Nanobody Design Against a Bacterial SH3 Domain-Containing Protein

A tyrosine at the end of a strand, just ahead of an alanine-glycine loop, was the only aromatic residue at this site on a bacterial SH3 domain-containing protein.

Target sequence: MIFAVSLFAFGGSASAATFTPKAEPDVSILASGGTVGIYGANMRSCSKVSCSTITTFSSGKTITGTWVTGEYVQGHYTNSDKWLKVTYAGATGFVSVTTLSYYYGL

Starting nanobody: EVQLVESGGGLVQAGGSLGLSCSASGLAGPFAAMGWYRQAPGKQREFVARISINGYASYADTVKGRFTISRDNAKNTVYLQMNSLKPEDTAVYYCSSYDDDDNQYWGQGTLVTVSS

Modelled complex:
Amino acid sequence: MIFAVSLFAFGGSASAATFTPKAEPDVSILASGGTVGIYGANMRSCSKVSCSTITTFSSGKTITGTWVTGEYVQGHYTNSDKWLKVTYAGATGFVSVTTLSYYYGL
Amino acid sequence: EVQLVESGGGLVQAGGSLGLSCSASGLAGPFAAMGWYRQAPGKQREFVARISINGYASYADTVKGRFTISRDNAKNTVYLQMNSLKPEDTAVYYCSSYDDDDNQYWGQGTLVTVSS
């Protein structure tokens, strides 16, 4: 599978993010994400357990995003300082990897 | 078929207040998030406010402290209370919602005009 990850070389300056190339060819290889485990998962306003919960995901929900380092959490599936930065329902938040029964791209 | 219907737009003097509402239909369960965007003449549509099903509210910096978003999940309705209105708030206000699968829906818009 050949990915052409191209950013528009844009001189228009507009940082307005007009710049998604039409190269959606295959999101599965570039994606990071996981599946919410049986305990559910909070999508939080920052990558700490003390941050406000924006929304919750039910067991079995698949989510995608990018991995970031945040607070270390001891969880049921793993212990880790990795959090998935997720855009969902118009909001951006953070899900601890320790709530995922399966994850990839880490 | 999801439909969003805004109401409450109109003409108001600067410094005044106006309340918008948006009723949603066509989905069996509550929406994951509901919110408001606006578009002034000659400008791009911009985010105003959003509220999650859990009640977590987010605001654009330009409206914080003046606008309050709320929702009634039983009625599938979102509200925007706009206080201390400025001429710069003049725009068509669009209701927006997201379902659980991250599909986004839009209303037709309601015009708010703030005169000096």

Every structure here, and every gain, loss or lack of change, was estimated by computation rather than measured. Residues are numbered sequentially along each chain, not by an antibody scheme.

The binder's CDR1 and CDR3 met that tyrosine, target Y88, while CDR2 reached from target G90 to a patch around target I54. Each round edited the template, meaning the best design so far.

1. Y56H in CDR2 was paired with D99T in CDR3. Binder Y56 had rested on target S45, S52 and I54, while D99 only grazed target Y88. Predicted affinity fell, and the template was kept. The variant could not be placed reliably, so its contacts were unknown. The smaller, more polar histidine may have covered the patch less well, though either edit could have been responsible.

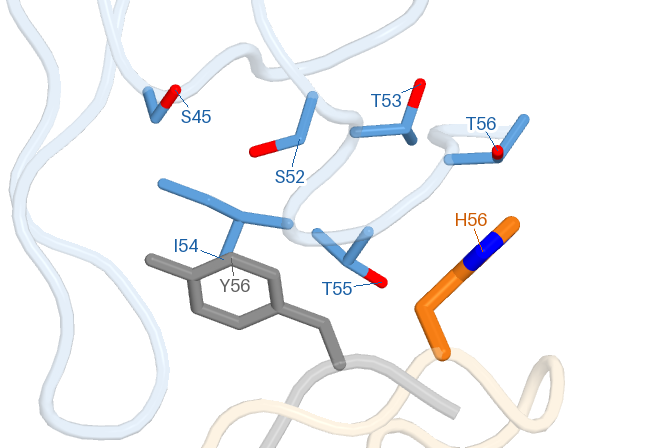
Y56H, with the old side chain gray, the new one orange, and target residues including S45, S52 and I54 blue. Only one of the repeated predictions is pictured each time, with dashes for its possible hydrogen bonds; only those that persist from model to model count as bonds in the text.

2. This round combined A28S in CDR1 with R50N in CDR2. Binder A28 had no lasting contact, whereas R50 lay against target G90 and hydrogen-bonded to its backbone. Computed binding went up, and both edits entered the template. Binder S28 likewise made no steady contact, and N50 bonded to the backbone of target A89. The shorter amide may have suited the loop in this setting, but neither edit was tested alone.

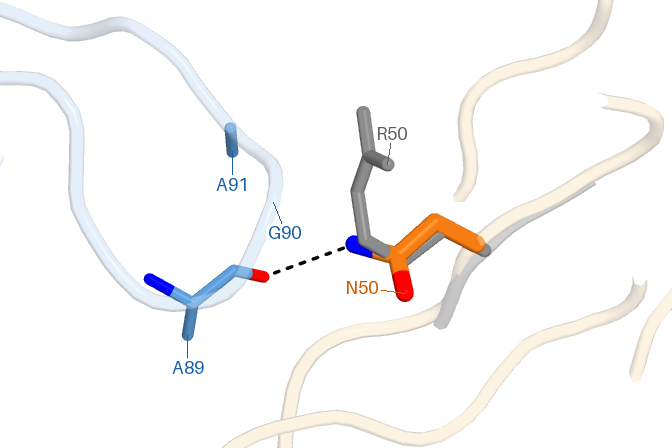
R50N beside target A89, G90 and A91.

3. Next came N54K in CDR2 and D102M in CDR3. Binder N54 had brushed target T53 through T56; D102 leaned on target Y88 and hydrogen-bonded to the A89 backbone. The pair was expected to reduce affinity greatly and was dropped. No dependable pose emerged. Methionine could not supply the aspartate's hydrogen bond, a plausible cost, although the lysine may also have contributed.

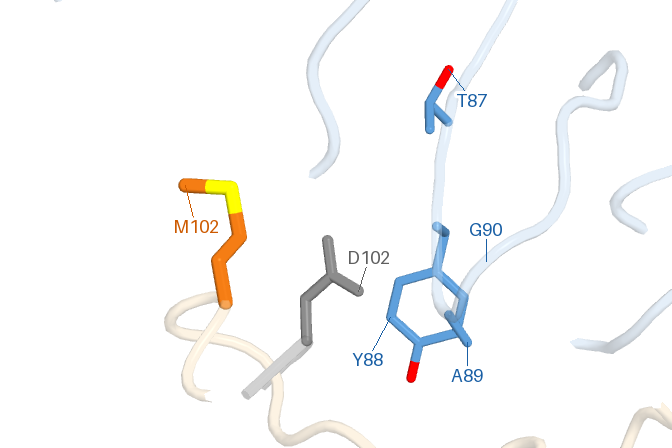
D102M laid onto the template's pose, near target Y88 and A89.

4. S52G removed a CDR2 side chain from a residue that touched target I54 and hydrogen-bonded to its backbone. Predicted affinity fell steeply, so serine stayed. The binding arrangement became uncertain. Glycine probably left nothing to set against the target strand, and it may have loosened the binder's loop as well.

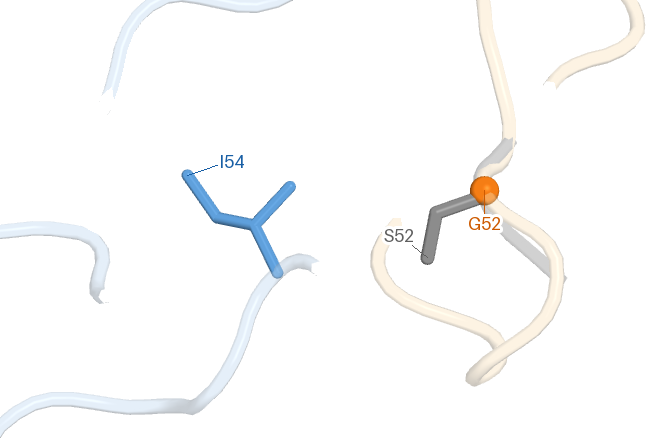
S52G laid onto the template's pose, beside target I54.

5. A33I in CDR1 accompanied D100Y in CDR3. Binder A33 had sat against target A89, and the backbone of D100 hydrogen-bonded to target K61 and Y88. Computed binding went down sharply, and neither edit was kept. The new contacts could not be read with confidence. Both edits added bulk near the same target loop, so crowding by either was a possible cause.

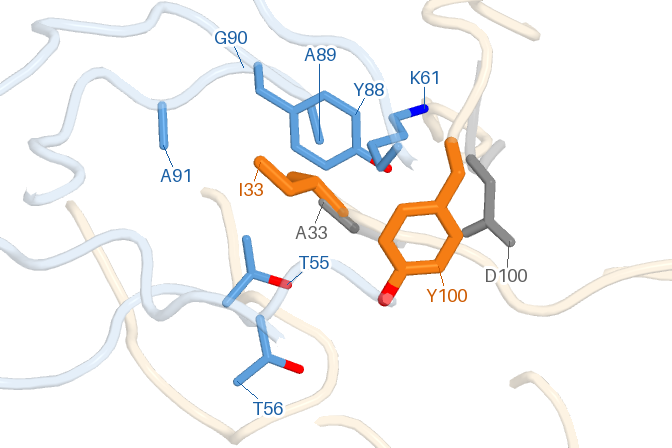
A33I and D100Y laid onto the template's pose, with target K61, Y88 and A89.

6. Two CDR2 edits, S52V and Y56M, came together. Both old residues touched target I54, with the serine bonding to its backbone and the tyrosine extending to target S45 and S52. A large fall in predicted affinity left the template unchanged. No trustworthy pose was found. Valine's branching close to the backbone may have fitted poorly, or the missing aromatic ring may have mattered more.

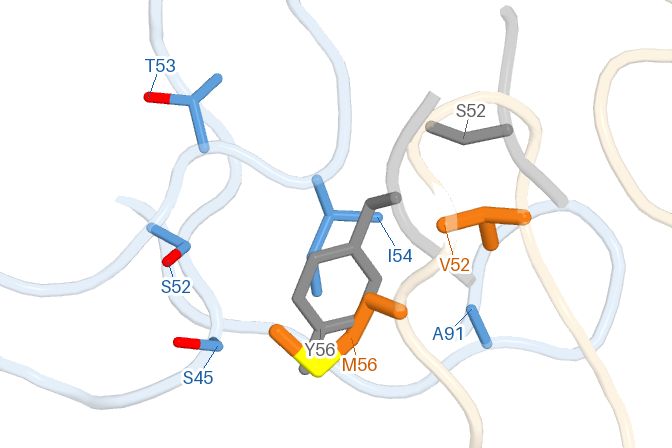
S52V and Y56M near target S45, S52, I54 and A91.

7. D100Y and D102S replaced two CDR3 aspartates that together engaged target K61, Y88 and A89. These edits were expected to reduce affinity severely and were set aside. The variant's position on the target was unresolved. Losing two negative charges near a target lysine could have hurt, as could shortening the side chain that reached the target's A89 backbone.

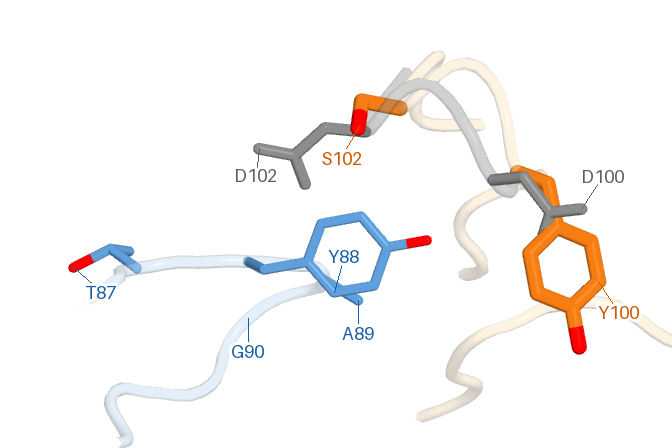
D100Y and D102S laid onto the template's pose, by target T87 through G90.

8. N54T altered the CDR2 residue that lightly touched target T53 through T56. Predicted affinity held about level, and the template retained asparagine. Binder T54 formed hydrogen bonds to the backbone of target T53 and I54. These brought no evident gain, perhaps because they merely replaced bonds to water.

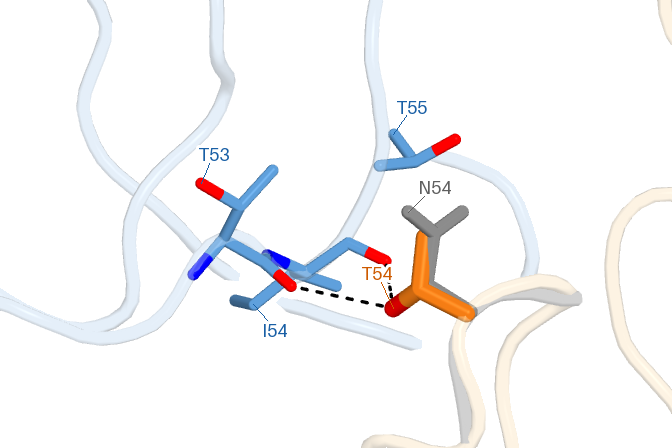
N54T by target T53, I54 and T55, with the old binder laid onto the new pose.

9. This round joined A32P in CDR1 to S52G. Binder A32 had lain against target Y88, and binder S52 against target I54. Computed binding went far down, and the pair was discarded. The model offered no reliable contacts. Since the glycine edit had caused a large loss alone, the result said little about proline.

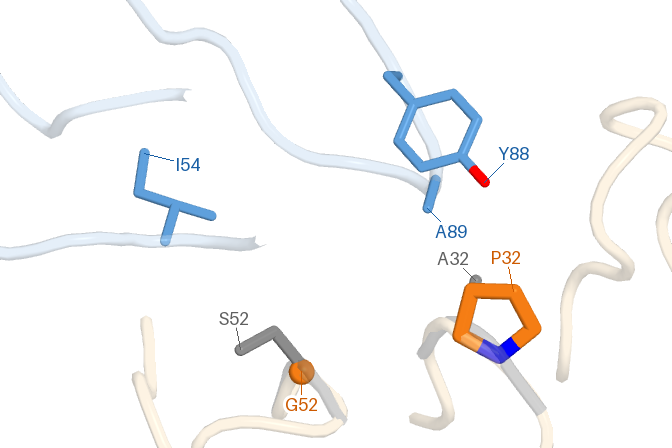
A32P and S52G laid onto the template's pose, with target I54, Y88 and A89.

10. Y56V and Y98W exchanged two binder tyrosines, the first covering target S45, S52 and I54, the second, in CDR3, covering target A89 and G90. The combination was predicted to diminish binding and was not adopted. Binder W98 kept the tyrosine's partners, but V56 reached only target I54. Binder N54 gained packing and a hydrogen bond with target I54, possibly too little to offset valine's smaller footprint, though a cost from tryptophan could not be excluded.

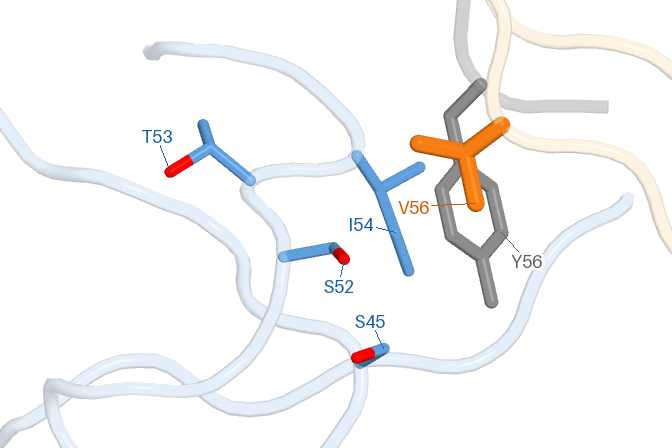
Y56V beside target S45, S52, T53 and I54.

11. D102Y put an aromatic ring where the binder's aspartate had met target Y88 and bonded to the A89 backbone. Predicted affinity fell heavily, so aspartate remained. Although no clear pose resulted, this single edit suggested that the position suited a short hydrogen-bond acceptor better than a bulky ring, even beside a target tyrosine.

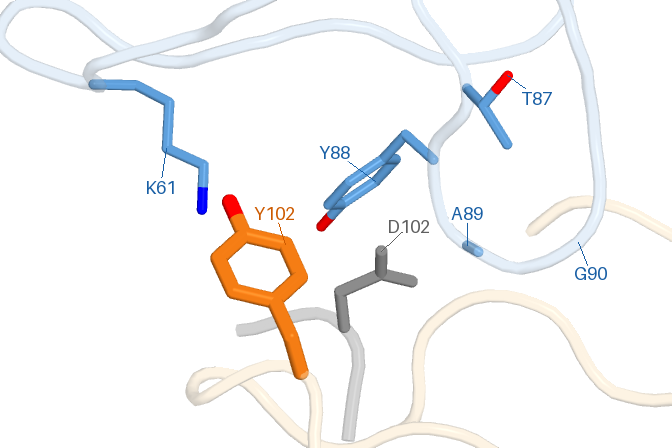
D102Y laid onto the template's pose, near target K61, Y88 and A89.

12. N54L was tried with Y98K. Binder N54 had skimmed target T53 through T56, while Y98 lay over target A89 and G90. Computed binding went down by a wide margin, and the template stood. The complex could not be modelled with confidence. Lysine may have been a poor cover for the small nonpolar loop residues, and leucine offered no polar group to the nearby target backbone.

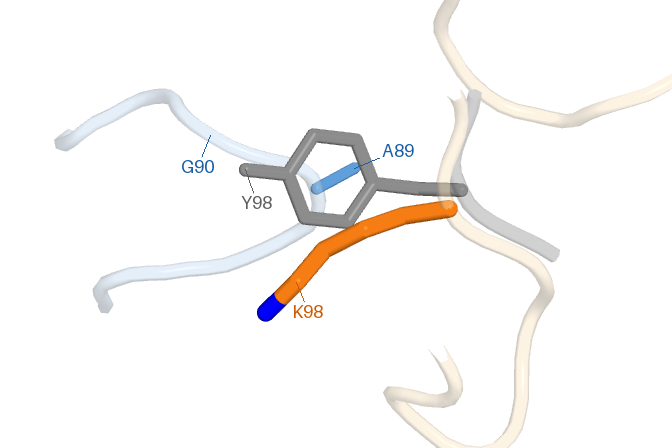
Y98K laid onto the template's pose, over target A89 and G90.

13. D101I changed a CDR3 aspartate that had only a glancing contact with target K61. The edit was predicted to diminish binding greatly and was rejected. There was no dependable new pose, and the slight original contact did not explain the loss. Attraction to the lysine or support for the shape of CDR3 may have been involved.

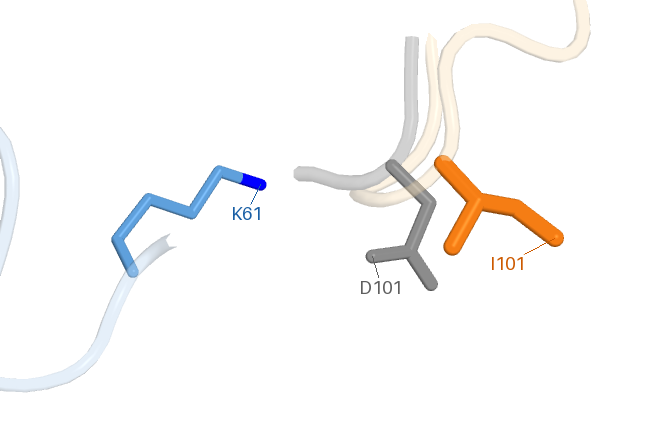
D101I laid onto the template's pose, next to target K61.

14. Y56R placed a long, charged side chain where the binder's ring had covered target S45, S52 and I54. Predicted affinity fell sharply, and tyrosine was retained. Where this variant would sit was unclear. Flexible arginine probably matched the target's isoleucine and serines less well than a flat, neutral ring.

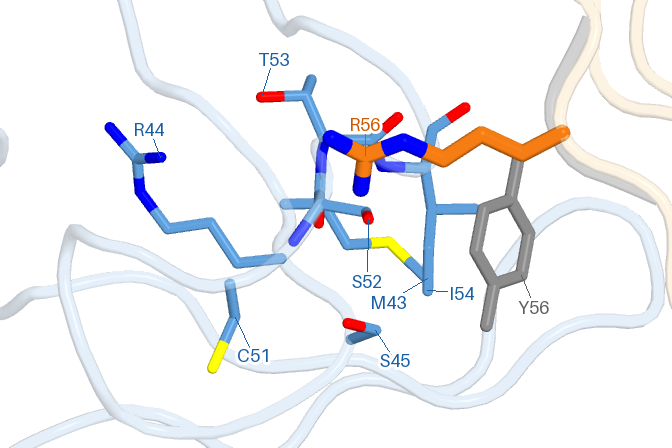
Y56R laid onto the template's pose, near target R44, S45, S52 and I54.

15. Y56R was then paired with Y98H, replacing the binder's rings on the target I54 patch and on target A89 and G90. Computed binding went down steeply, and neither edit was carried forward. The pose was again uncertain. Arginine alone had produced a large loss, so histidine's own effect remained unknown.

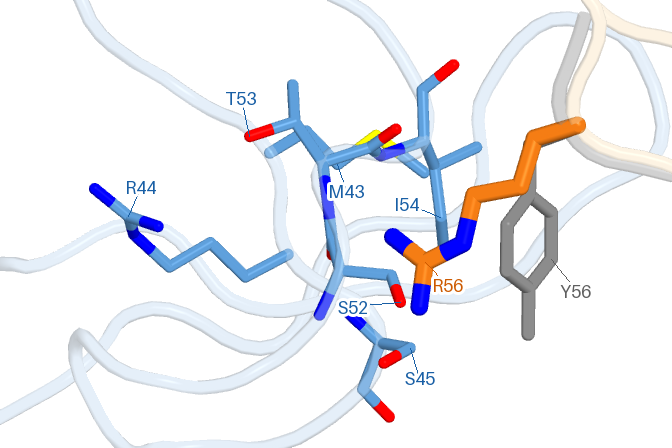
Y56R laid onto the template's pose, with target S45, S52, T53 and I54.

16. S52F introduced a ring in place of the binder serine that touched target I54 and bonded to its backbone. Predicted affinity rose greatly, and this variant became the template. Binder F52 gave up that hydrogen bond but nestled among target I54, T55, Y88, A89 and A91. Binder N54 gained bonds to the backbone of target T53 and I54, while binder A33 lost contact with target A89, and binder Y56 with target S45. Bridging the two sides of the site with a hydrophobic ring likely outweighed those losses.

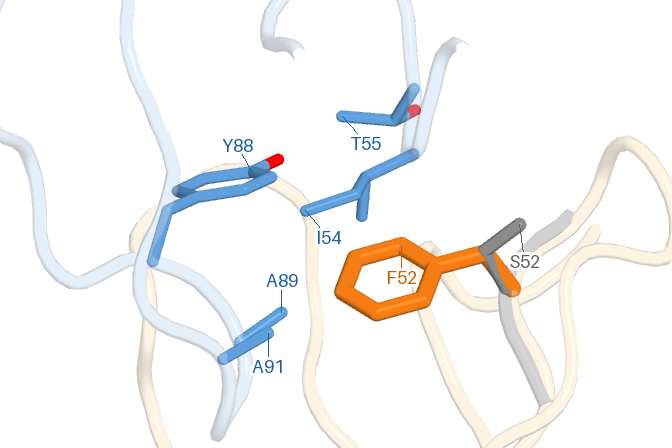
S52F among target I54, T55, Y88, A89 and A91, with the old binder laid onto the new pose.

17. N50R restored the starting arginine where the binder's asparagine had hydrogen-bonded to the backbone of target A89. The edit was expected to enhance affinity and was kept. Binder R50 bonded to the backbone of both target A89 and G90 and rested against G90. The contrast with round 2 suggested that the preferred residue depended on its surroundings, now including binder F52, although that earlier round had also introduced A28S.

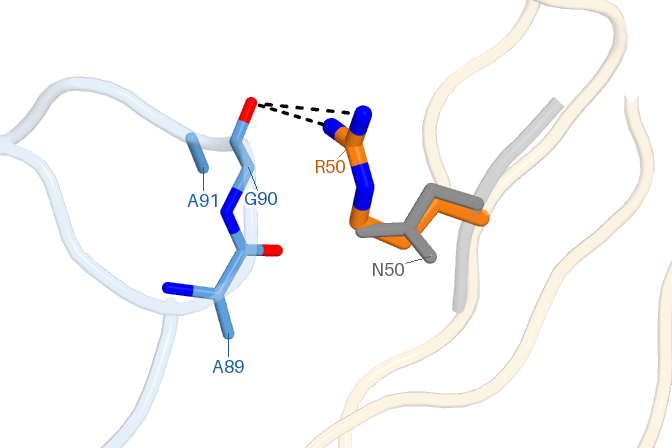
N50R beside target A89, G90 and A91.

The best design came from round 17. It differed from the start only by A28S and S52F, yet its predicted affinity was far higher, and its interface was modelled with confidence.

Final nanobody: EVQLVESGGGLVQAGGSLGLSCSASGLSGPFAAMGWYRQAPGKQREFVARIFINGYASYADTVKGRFTISRDNAKNTVYLQMNSLKPEDTAVYYCSSYDDDDNQYWGQGTLVTVSS

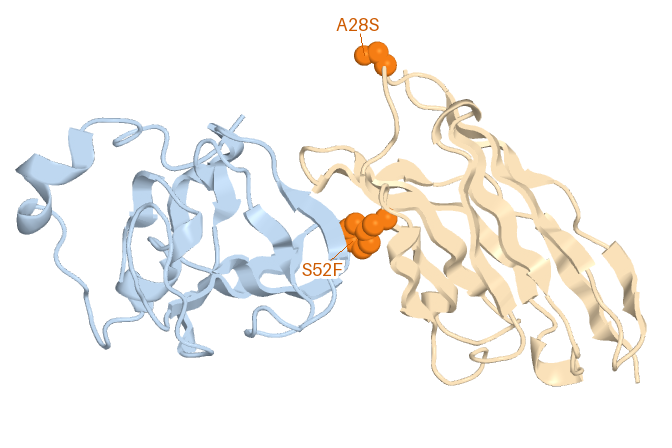
The final complex, with the target pale blue, the binder pale orange, and the side chains changed by A28S and S52F as orange spheres.

The predictions favored, above all, phenylalanine at binder position 52, spanning target I54, T55, A89 and A91. Around it, they favored polar side chains that could bond to the target's backbone: binder R50 and D102 at the alanine-glycine loop, and N54 at target T53 and I54, where threonine had done about as well in an earlier template. Binder tyrosines 56 and 98 covered the two sides of the site, small A32 met target Y88, and the backbone of binder D100 held target K61 and Y88.

Single edits argued against glycine at binder position 52, arginine at 56, isoleucine at 101 and tyrosine at 102. Paired edits gave less certain grounds for avoiding bulk at 33 and 100. Overall, the predictions favored keeping both contact tyrosines and the acidic run of CDR3 while filling the center of the site with a hydrophobic ring.